Target, a glyoxalase/bleomycin resistance/dioxygenase family protein: MHANIARYGIILNSENFDECVAFYRDLFGLRELFKRDEDGFRLTCLEYGDGYLMIEQGGKAKSGIKSPEEGSFKLRFNVEDMAEALAKIRAWGIDAVITKNAWGRTINISDPDGNRVGVRDEAGFALQINA

Starting antibody Fv, each chain numbered sequentially: VH: EVQLQESGPSLVKPSQTLSLTCSVTGDSISLLAWSWIRKFPGNKLEYMGYIAYNGKVIYHPSLKSRISITRDTSKNQHYLQLSSVTTEDTATYYCANEVDFYWGEGTLVTVSA VL: DIVLTQSPATLSVTPGDSVSLSCRASQSVDDLLHWYQQKSHESPRLLIKYMKTRESGIPSRFSGSGSGTDFTLSINSVETEDFGMYFCQQLNDYPYTFGGGTKLEIK

Here is the predicted structure of the unmutated complex.
């Protein structure tokens, strides 16, 4: 494929729509680009780095953490300050910790539908790609 | 800018319930958890507990049988209730946010017969 | 609960001196440690967050260092407005806990 890709995007189908929109928009501070409500079908499009995360009604929630077999994708947020991110996650009401790995630091949580979400130190990632 | 203001009675009798209100004003307050911290005579600080954005509460284990932290999001207020107080509960009570740890001005509550 | 031990309990200095205040944790708190200043009749004021990050508006004479269990607040060339109480707080485990404080006073 030789097309110039102007923007990347992810569509997340969510059963707990309002809770997932609040989770991504308010916990991570993502700017709302637009929303639609067409005869009860709702979507909210959020800024996600240089791309977008569009949350749409649909999907199936789990009352625990989805396995990779139940959801192959894992959203990741690279942040400048892992301790600040941890504080915001805990203030949201999620019991989380920072895990130290050889390649960097992570926080692993789930959204209101049980989808896996990761937070990663940007400085560590930048070192990996500039090595 | 977030502003925190504690309010409630400054004198409470032993065995009564201490009730305080924290009023929160400013931008982006819906993402903040709200905590209560008290400072005893002699400069000892105790983190009493908090209420998270999603409504989860966590209390200091020593207070768990007597403490209640609740909120009213429509009024941007959260509340501390501490039952069965004794003179040992005399302290300056502060509310604070959980992320940036801005503290209110504090209110002295004296428990005296 | 994680116990924070601050030393010394009192530190008497002359303005212009450089000082170090110690906070020792009973178990590792990683870099999840704050330093506060509290003057008489005032609320605690956050100085240093997450071990070493100076809060906006805090003079550069304040700095934090340490790791895991041993933490230091340094004040380079103490000024008259710096006298008061200093507290450390850990944010690693609930309940969050505070040190007993160090009083910085004029000699």
């Amino acid at each position: 494929m030789h097309a110039n890709i102007a923007r990347y995007g992810i569509i997340l189908n969510s059963e707990n729509f309002d809770e997932c929109v609040a989770f991504y928009r308010d916990l991570f501070g993502l700017r709302e680009l637009f929303k639609r409500d067409e005869d009860g079908f709702r979507l909210t499009c959020l800024e996600y780095g240089d791309g977008y995360l569009m949350i749409e009604q649909g999907g199936k929630a789990k009352s625990g953490i989805k396995s990779p077999e139940e959801g192959s994708f894992k959203l990741r947020f690279n942040v400048e300050d892992m301790a600040e991110a941890l504080a915001k996650i805990r203030a949201w009401g999620i019991d989380a910790v920072i895990t130290k790995n050889a390649w960097g630091r992570t926080i692993n949580i789930s959204d209101p539908d049980g989808n896996r979400v990761g937070v990663r130190d940007e400085a560590g990632f930048a070192l990996q790609i500039n090595a | 800018e977030v502003q925190l203001q504690e309010s409630g009675p400054s004198l409470v009798k032993p065995s009564q319930t201490l009730s305080l209100t924290c009023s929160v004003t400013g931008d982006s307050i819906s993402l903040l958890a709200w905590s209560w911290i008290r400072k005893f005579p002699g400069n000892k600080l105790e983190y009493m507990g908090y209420i998270a954005y999603n409504g989860k509460v966590i209390y200091h284990p020593s207070l768990k049988s007597r403490i209640s932290i609740t909120r009213d999001t429509s009024k941007n207020q959260h509340y501390l209730q501490l039952s069965s107080v004794t003179t040992e509960d005399t302290a300056t009570y502060y509310c604070a946010n959980e992320v940036d740890f801005y503290w209110g001005e504090g209110t002295l509550v004296t428990v005296s017969a | 609960d994680i116990v924070l031990t601050q030393s010394p309990a009192t530190l008497s200095v002359t303005p212009g001196d450089s000082v170090s205040l110690s906070c020792r944790a009973s178990q590792s708190v990683d870099d999840l440690l704050h330093w506060y200043q509290q003057k008489s009749h005032e609320s605690p004021r956050l100085l240093i967050k997450y071990m070493k990050t100076r809060e906006s508006g805090i003079p550069s004479r304040f700095s934090g260092s340490g790791s895991g269990t041993d933490f230091t607040l340094s004040i380079n060339s103490v000024e008259t407005e710096d006298f008061g109480m200093y507290f450390c707080q850990q944010l690693n485990d609930y309940p969050y806990t505070f040190g007993g404080g160090t009083k910085l006073e004029i000699k």

All structures and outcomes below were computed, and none was confirmed by experiment.

## Variant 1

The edits were H:tyrosine 53 to isoleucine and H:lysine 56 to arginine (H: and L: mark the binder's heavy and light chains; unprefixed residues are the target's). In CDR-H2, H:Tyr53 had shared a backbone hydrogen bond with Ala91 and rested on Trp92, while H:Lys56 lay against Gly93.

In this variant, the binder's predicted hold was stronger, and it became the current lead. H:Ile53 kept the old contacts and added packing on Ala91, and H:Arg56 hydrogen-bonded to the Gly93 backbone. CDR-H3 lost some packing, but H:Asp100 also left the like-charged Glu84. A closer fit at the helix end may have helped, though neither edit was isolated.

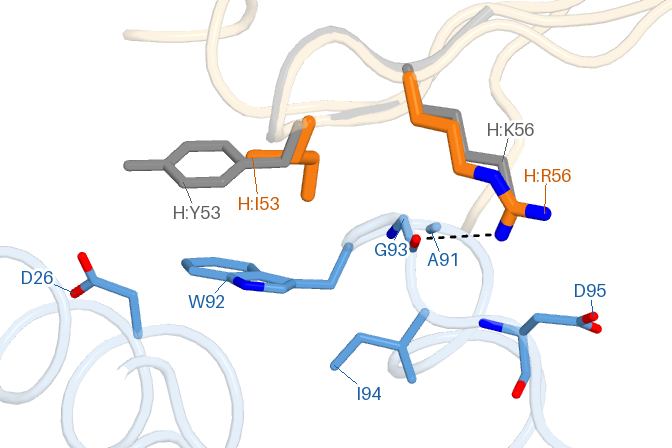
H:tyrosine 53 to isoleucine and H:lysine 56 to arginine near Ala91, Trp92 and Gly93, with old side chains gray, new ones orange and target residues blue. Only one of the repeated predictions is pictured each time, with dashes for its possible hydrogen bonds; the text follows the consensus of the predictions, so the two can differ.

## Variant 2

This variant combined H:alanine 33 to serine, H:alanine 52 to serine, H:glutamate 98 to arginine and L:tyrosine 96 to glutamate. H:Ala33 had sat against Ala91. The others had only grazed the target: H:Ala52 at Arg90 through Gly93, H:Glu98 at Ala91 and L:Tyr96 at Arg90.

Predicted engagement faded sharply, and the edits were dropped. No reliable pose emerged, so contacts could not explain the loss.

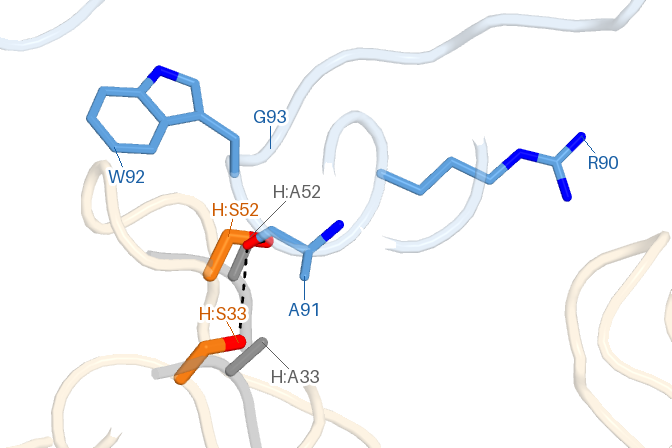
H:alanine 52 to serine and H:alanine 33 to serine beside Arg90 through Gly93.

## Variant 3

The single edit was H:isoleucine 53 to proline. The isoleucine had packed against Ala91 and Trp92 and bonded to Ala91 backbone to backbone.

With proline, the binder was predicted to grip far worse, so isoleucine stayed. H:Pro53 still touched Trp92, but the Ala91 bond vanished, as did the one between the H:Asn54 and Trp92 backbones. Proline lacks an amide hydrogen and restricts the backbone, which probably disrupted this pairing more than new packing nearby could offset.

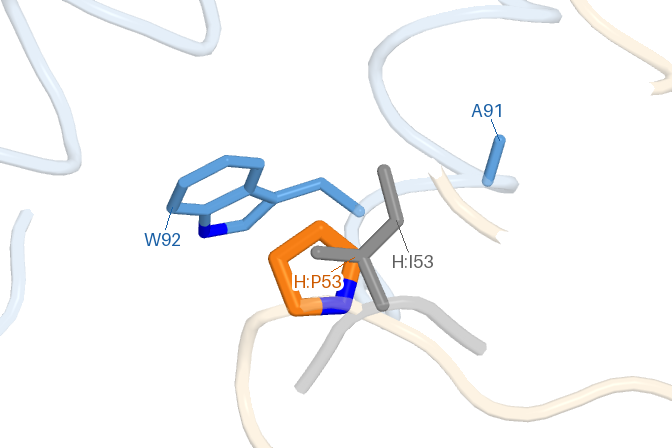
H:isoleucine 53 to proline beside Ala91 and Trp92.

## Variant 4

The edits were H:tyrosine 50 to glutamate, H:alanine 52 to glutamate, H:arginine 56 to aspartate and L:tyrosine 50 to phenylalanine. H:Tyr50 and H:Arg56 had hydrogen-bonded to the backbones of Arg90 and Gly93, respectively, and H:Ala52 had skimmed that stretch. L:Tyr50 had covered Ala83 and Glu84.

Taking on these edits brought a large predicted loss of binding, and none was kept. The binder could not be placed with confidence. Acidic side chains may have suited the backbone carbonyls poorly, since carboxylates cannot donate hydrogen bonds.

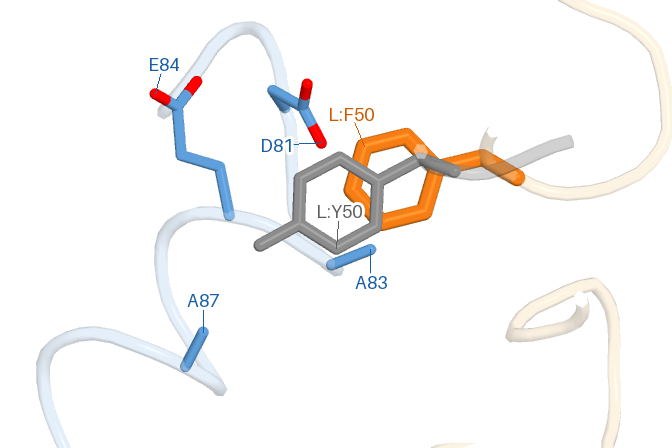
L:tyrosine 50 to phenylalanine near Ala83, Glu84 and Ala87.

## Variant 5

This variant changed L:aspartate 31 to asparagine and L:tyrosine 96 to glycine. L:Asp31 had lightly touched Ala83 and Arg105, and L:Tyr96 had brushed Arg90.

The modelled hold was much weaker, and the current lead stood. L:Asn31 grazed only Ala83 and L:Gly96 made no lasting contact, although packing appeared elsewhere on Lys88 and Ala87. Losing a charge near Arg105 or bulk in CDR-L3 might have mattered, but such faint contacts hardly explained the size of the drop.

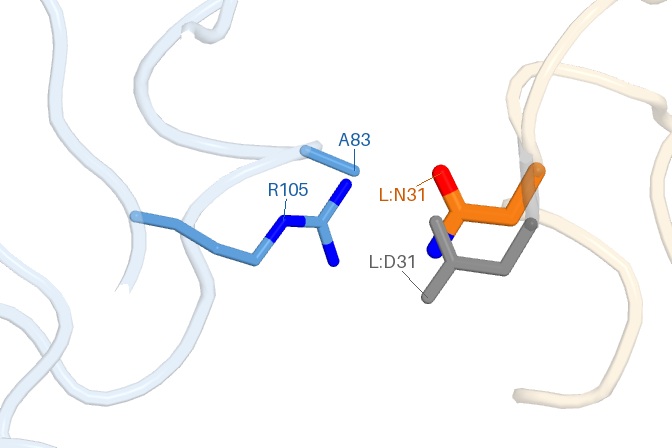
L:aspartate 31 to asparagine near Ala83 and Arg105.

## Variant 6

The only edit was L:aspartate 31 to tyrosine, in CDR-L1, where the aspartate had scarcely reached Ala83 and Arg105.

Predicted engagement intensified, making this the current lead. L:Tyr31 packed against both residues and hydrogen-bonded to the Ala83 backbone. L:Leu32 gained contact with Ile98 and L:Tyr96 bonded to Arg90, while L:Asp30 lost its salt bridge to Lys100. The large ring with its polar tip probably filled space that aspartate had left open.

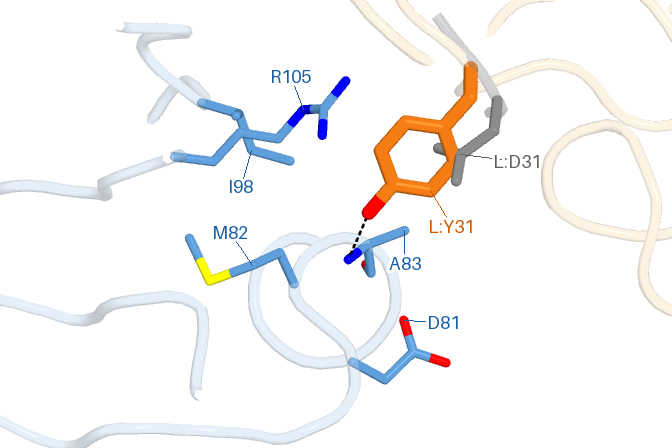
L:aspartate 31 to tyrosine near Ala83, Ile98 and Arg105.

## Variant 7

The edits were H:alanine 33 to threonine and L:tyrosine 96 to serine. The alanine had rested on Ala91, and the tyrosine had hydrogen-bonded to Arg90.

With this pair, the binder gripped worse in the prediction, and both were discarded. H:Thr33 only brushed Ala91, and L:Ser96 had no stable contact. A branched residue may have fitted poorly against the helix, or the small serine may have left a gap.

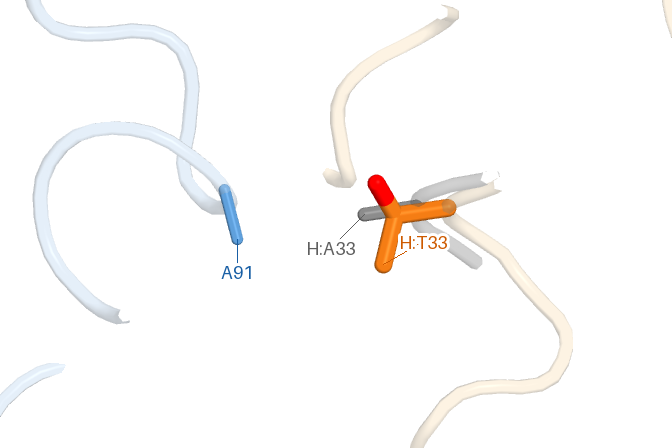
H:alanine 33 to threonine beside Ala91.

## Variant 8

This variant paired H:isoleucine 58 to valine with L:tyrosine 31 to glycine. H:Ile58 had grazed Asp95, while L:Tyr31 had bonded to Ala83 and lain against it and Arg105.

Adopting these edits meant an expected loss of binding, so the current lead remained. Neither new residue held a contact. H:Tyr50 and H:Arg56 lost their bonds to the target backbone, and L:Asp30 switched from Arg105 to Lys100. Removal of the ring was the likelier cause, given variant 6.

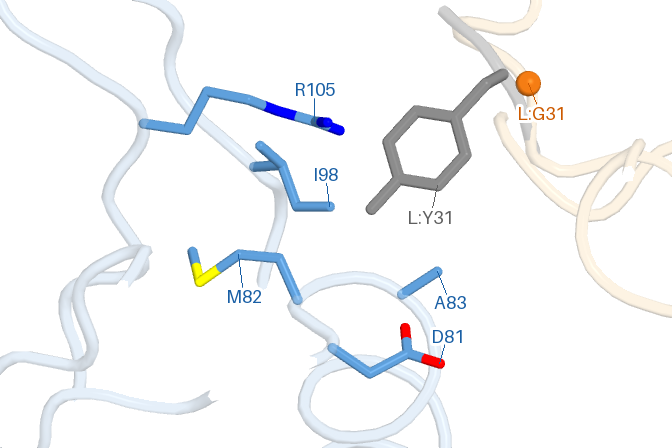
L:tyrosine 31 to glycine near Ala83 and Arg105.

## Variant 9

The edit was L:asparagine 92 to glutamine, in CDR-L3. The asparagine had hydrogen-bonded to Arg90 through its own backbone.

The computed hold was essentially unchanged, and the edit was not kept. L:Gln92 made the same bond, presumably because a backbone contact depended little on side-chain length.

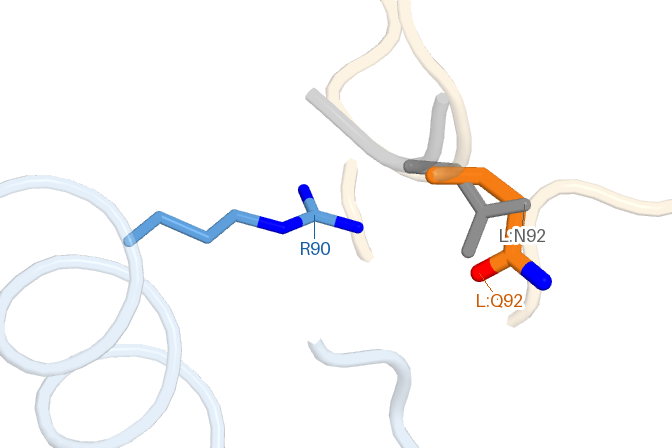
L:asparagine 92 to glutamine beside Arg90.

## Variant 10

The edits were H:alanine 52 to phenylalanine, H:asparagine 54 to methionine, L:aspartate 30 to tyrosine and L:tyrosine 96 to aspartate. H:Ala52 had skimmed Arg90 through Gly93, and H:Asn54 had bonded to the Trp92 backbone and touched Trp92 and Gly93. L:Asp30 had formed a salt bridge with Arg105, and L:Tyr96 a hydrogen bond with Arg90.

Modelled engagement fell steeply, and the set was rejected. No trustworthy pose was found. Crowding at the helix end and loss of the salt bridge were possible causes.

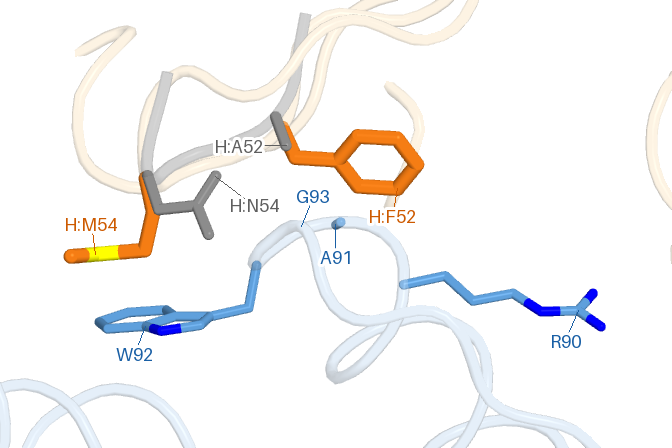
H:asparagine 54 to methionine and H:alanine 52 to phenylalanine, overlaid on the earlier pose near Arg90 through Gly93.

## Variant 11

The edits were H:asparagine 54 to threonine, H:isoleucine 58 to asparagine, L:aspartate 93 to leucine and L:tyrosine 96 to lysine. H:Asn54 had engaged Trp92 and Gly93, H:Ile58 had grazed Asp95, and L:Tyr96 had bonded to Arg90. L:Asp93 had lacked a regular partner.

With these edits, the binder was predicted to grip better and became the current lead. H:Thr54 kept packing and a side-chain hydrogen bond with Trp92 but lost the backbone pairing. L:Leu93 brushed Arg90 and Val97, while H:Asn58 and L:Lys96 made no persistent contact. New packing of H:Tyr50 on Arg90 and H:Arg56 on Gly93 may have outweighed the lost bonds, but no single edit could be credited.

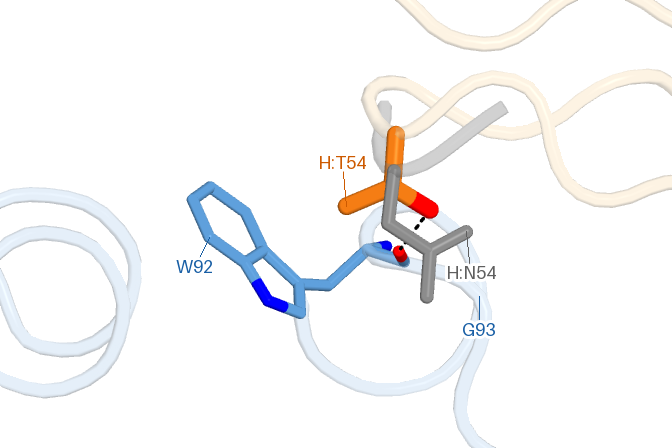
H:asparagine 54 to threonine beside Trp92 and Gly93.

## Variant 12

This variant changed L:threonine 53 to arginine, in CDR-L2, and L:lysine 96 to tyrosine. Neither old residue had consistently touched the target.

Taking on both produced about the same predicted binding, and the current lead was retained. L:Arg53 formed salt bridges with Asp81 and Glu84, and L:Tyr96 regained its bond to Arg90. These polar contacts may have only repaid the cost of displacing water, or the edits may have offset each other.

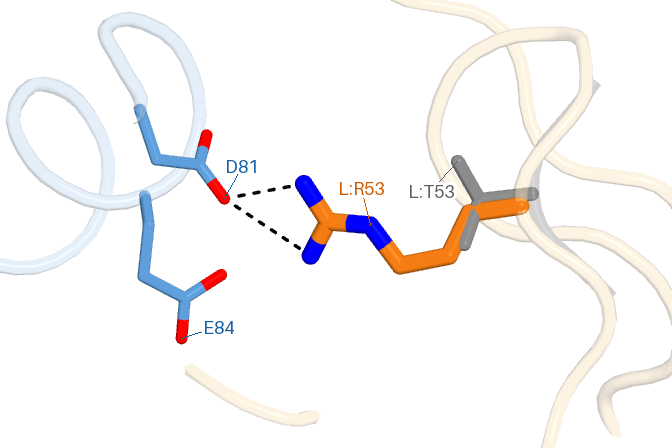
L:threonine 53 to arginine near Asp81 and Glu84.

## Variant 13

The edits were H:alanine 33 to valine, L:aspartate 30 to methionine, L:leucine 32 to tyrosine and L:tyrosine 50 to tryptophan. H:Ala33 had touched Ala91, and L:Asp30 had paired with Arg105. L:Leu32 had packed against Ala83 and Ile98, and L:Tyr50 against Ala83 and Glu84.

The predicted hold was far weaker, and nothing was carried forward. The pose was too uncertain to assign contacts. Larger side chains may have overfilled the interface, and methionine could not supply a salt bridge.

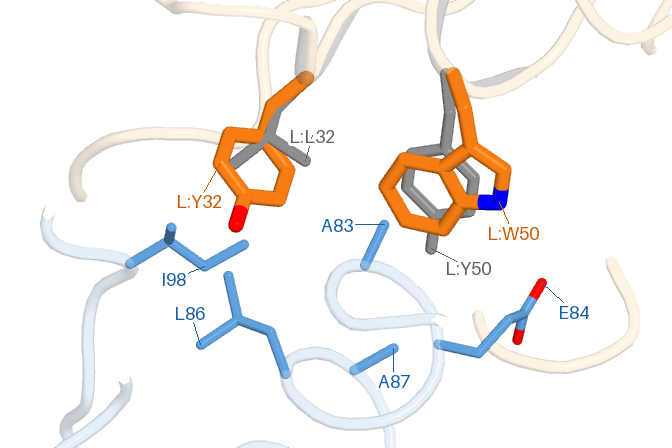
L:leucine 32 to tyrosine and L:tyrosine 50 to tryptophan, overlaid on the earlier pose near Ala83, Glu84 and Ile98.

## Variant 14

This variant combined H:threonine 54 to proline, L:aspartate 30 to tyrosine, L:leucine 32 to tyrosine and L:tyrosine 50 to methionine. H:Thr54 had bonded to Trp92 and L:Asp30 to Arg105. L:Leu32 and L:Tyr50 had both rested on Ala83, also reaching Ile98 and Glu84, respectively.

Computed engagement faded severely, and the edits were set aside. No dependable pose resulted. Proline may have distorted CDR-H2, and the light chain again lost its acid near Arg105 and gained bulk near Ile98.

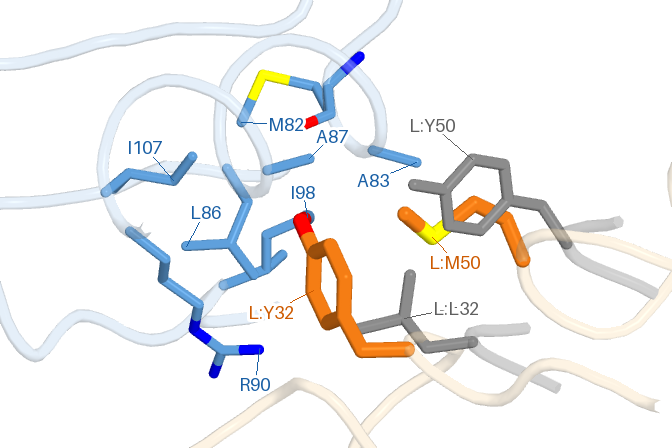
L:leucine 32 to tyrosine and L:tyrosine 50 to methionine near Ala83, Ala87 and Ile98.

## The resulting design and the target's preferences

The best design was variant 11, which also carried the edits of variants 1 and 6. It had a confidently modelled interface and was predicted to bind far better than the start.

Final sequence: VH: EVQLQESGPSLVKPSQTLSLTCSVTGDSISLLAWSWIRKFPGNKLEYMGYIAITGRVNYHPSLKSRISITRDTSKNQHYLQLSSVTTEDTATYYCANEVDFYWGEGTLVTVSA VL: DIVLTQSPATLSVTPGDSVSLSCRASQSVDYLLHWYQQKSHESPRLLIKYMKTRESGIPSRFSGSGSGTDFTLSINSVETEDFGMYFCQQLNLYPKTFGGGTKLEIK

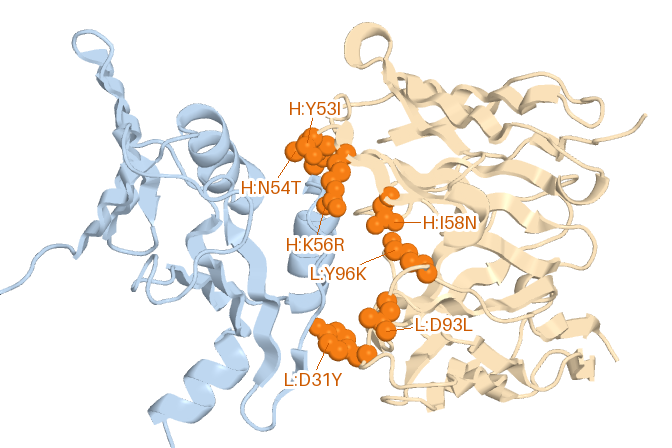
The whole final complex, with the target pale blue, the binder pale orange and side chains that differ from the start as orange spheres.

The predictions favored a binder that held both ends of the target helix running from Met82 to Trp92. Near its beginning, they favored a large aromatic residue, L:Tyr31, against Ala83 and Arg105, the only gain traced to a single edit. Around it, acidic L:Asp30 paired with Arg105, framework L:Lys49 paired with Glu84, and L:Leu32 and L:Tyr50 supplied packing.

At the other end, they favored small H:Ala33 against Ala91, hydrophobic H:Ile53 with a backbone free to pair, and hydrogen-bond donors facing the target backbone: H:Tyr50, H:Thr54 and H:Arg56. Arg90 was also held by the L:Leu91 and L:Asn92 backbones and the L:Tyr94 ring, whereas its bond to L:Tyr96 was dispensable.

The clearest thing to avoid was proline in place of H:Ile53. Variants also fared worse when they replaced H:Ala33, H:Ala52, L:Asp30, L:Leu32 or L:Tyr50, or swapped L:Tyr96 for a small or acidic residue, although those edits always came with others. Extra salt bridges to Asp81 and Glu84 brought no evident predicted gain.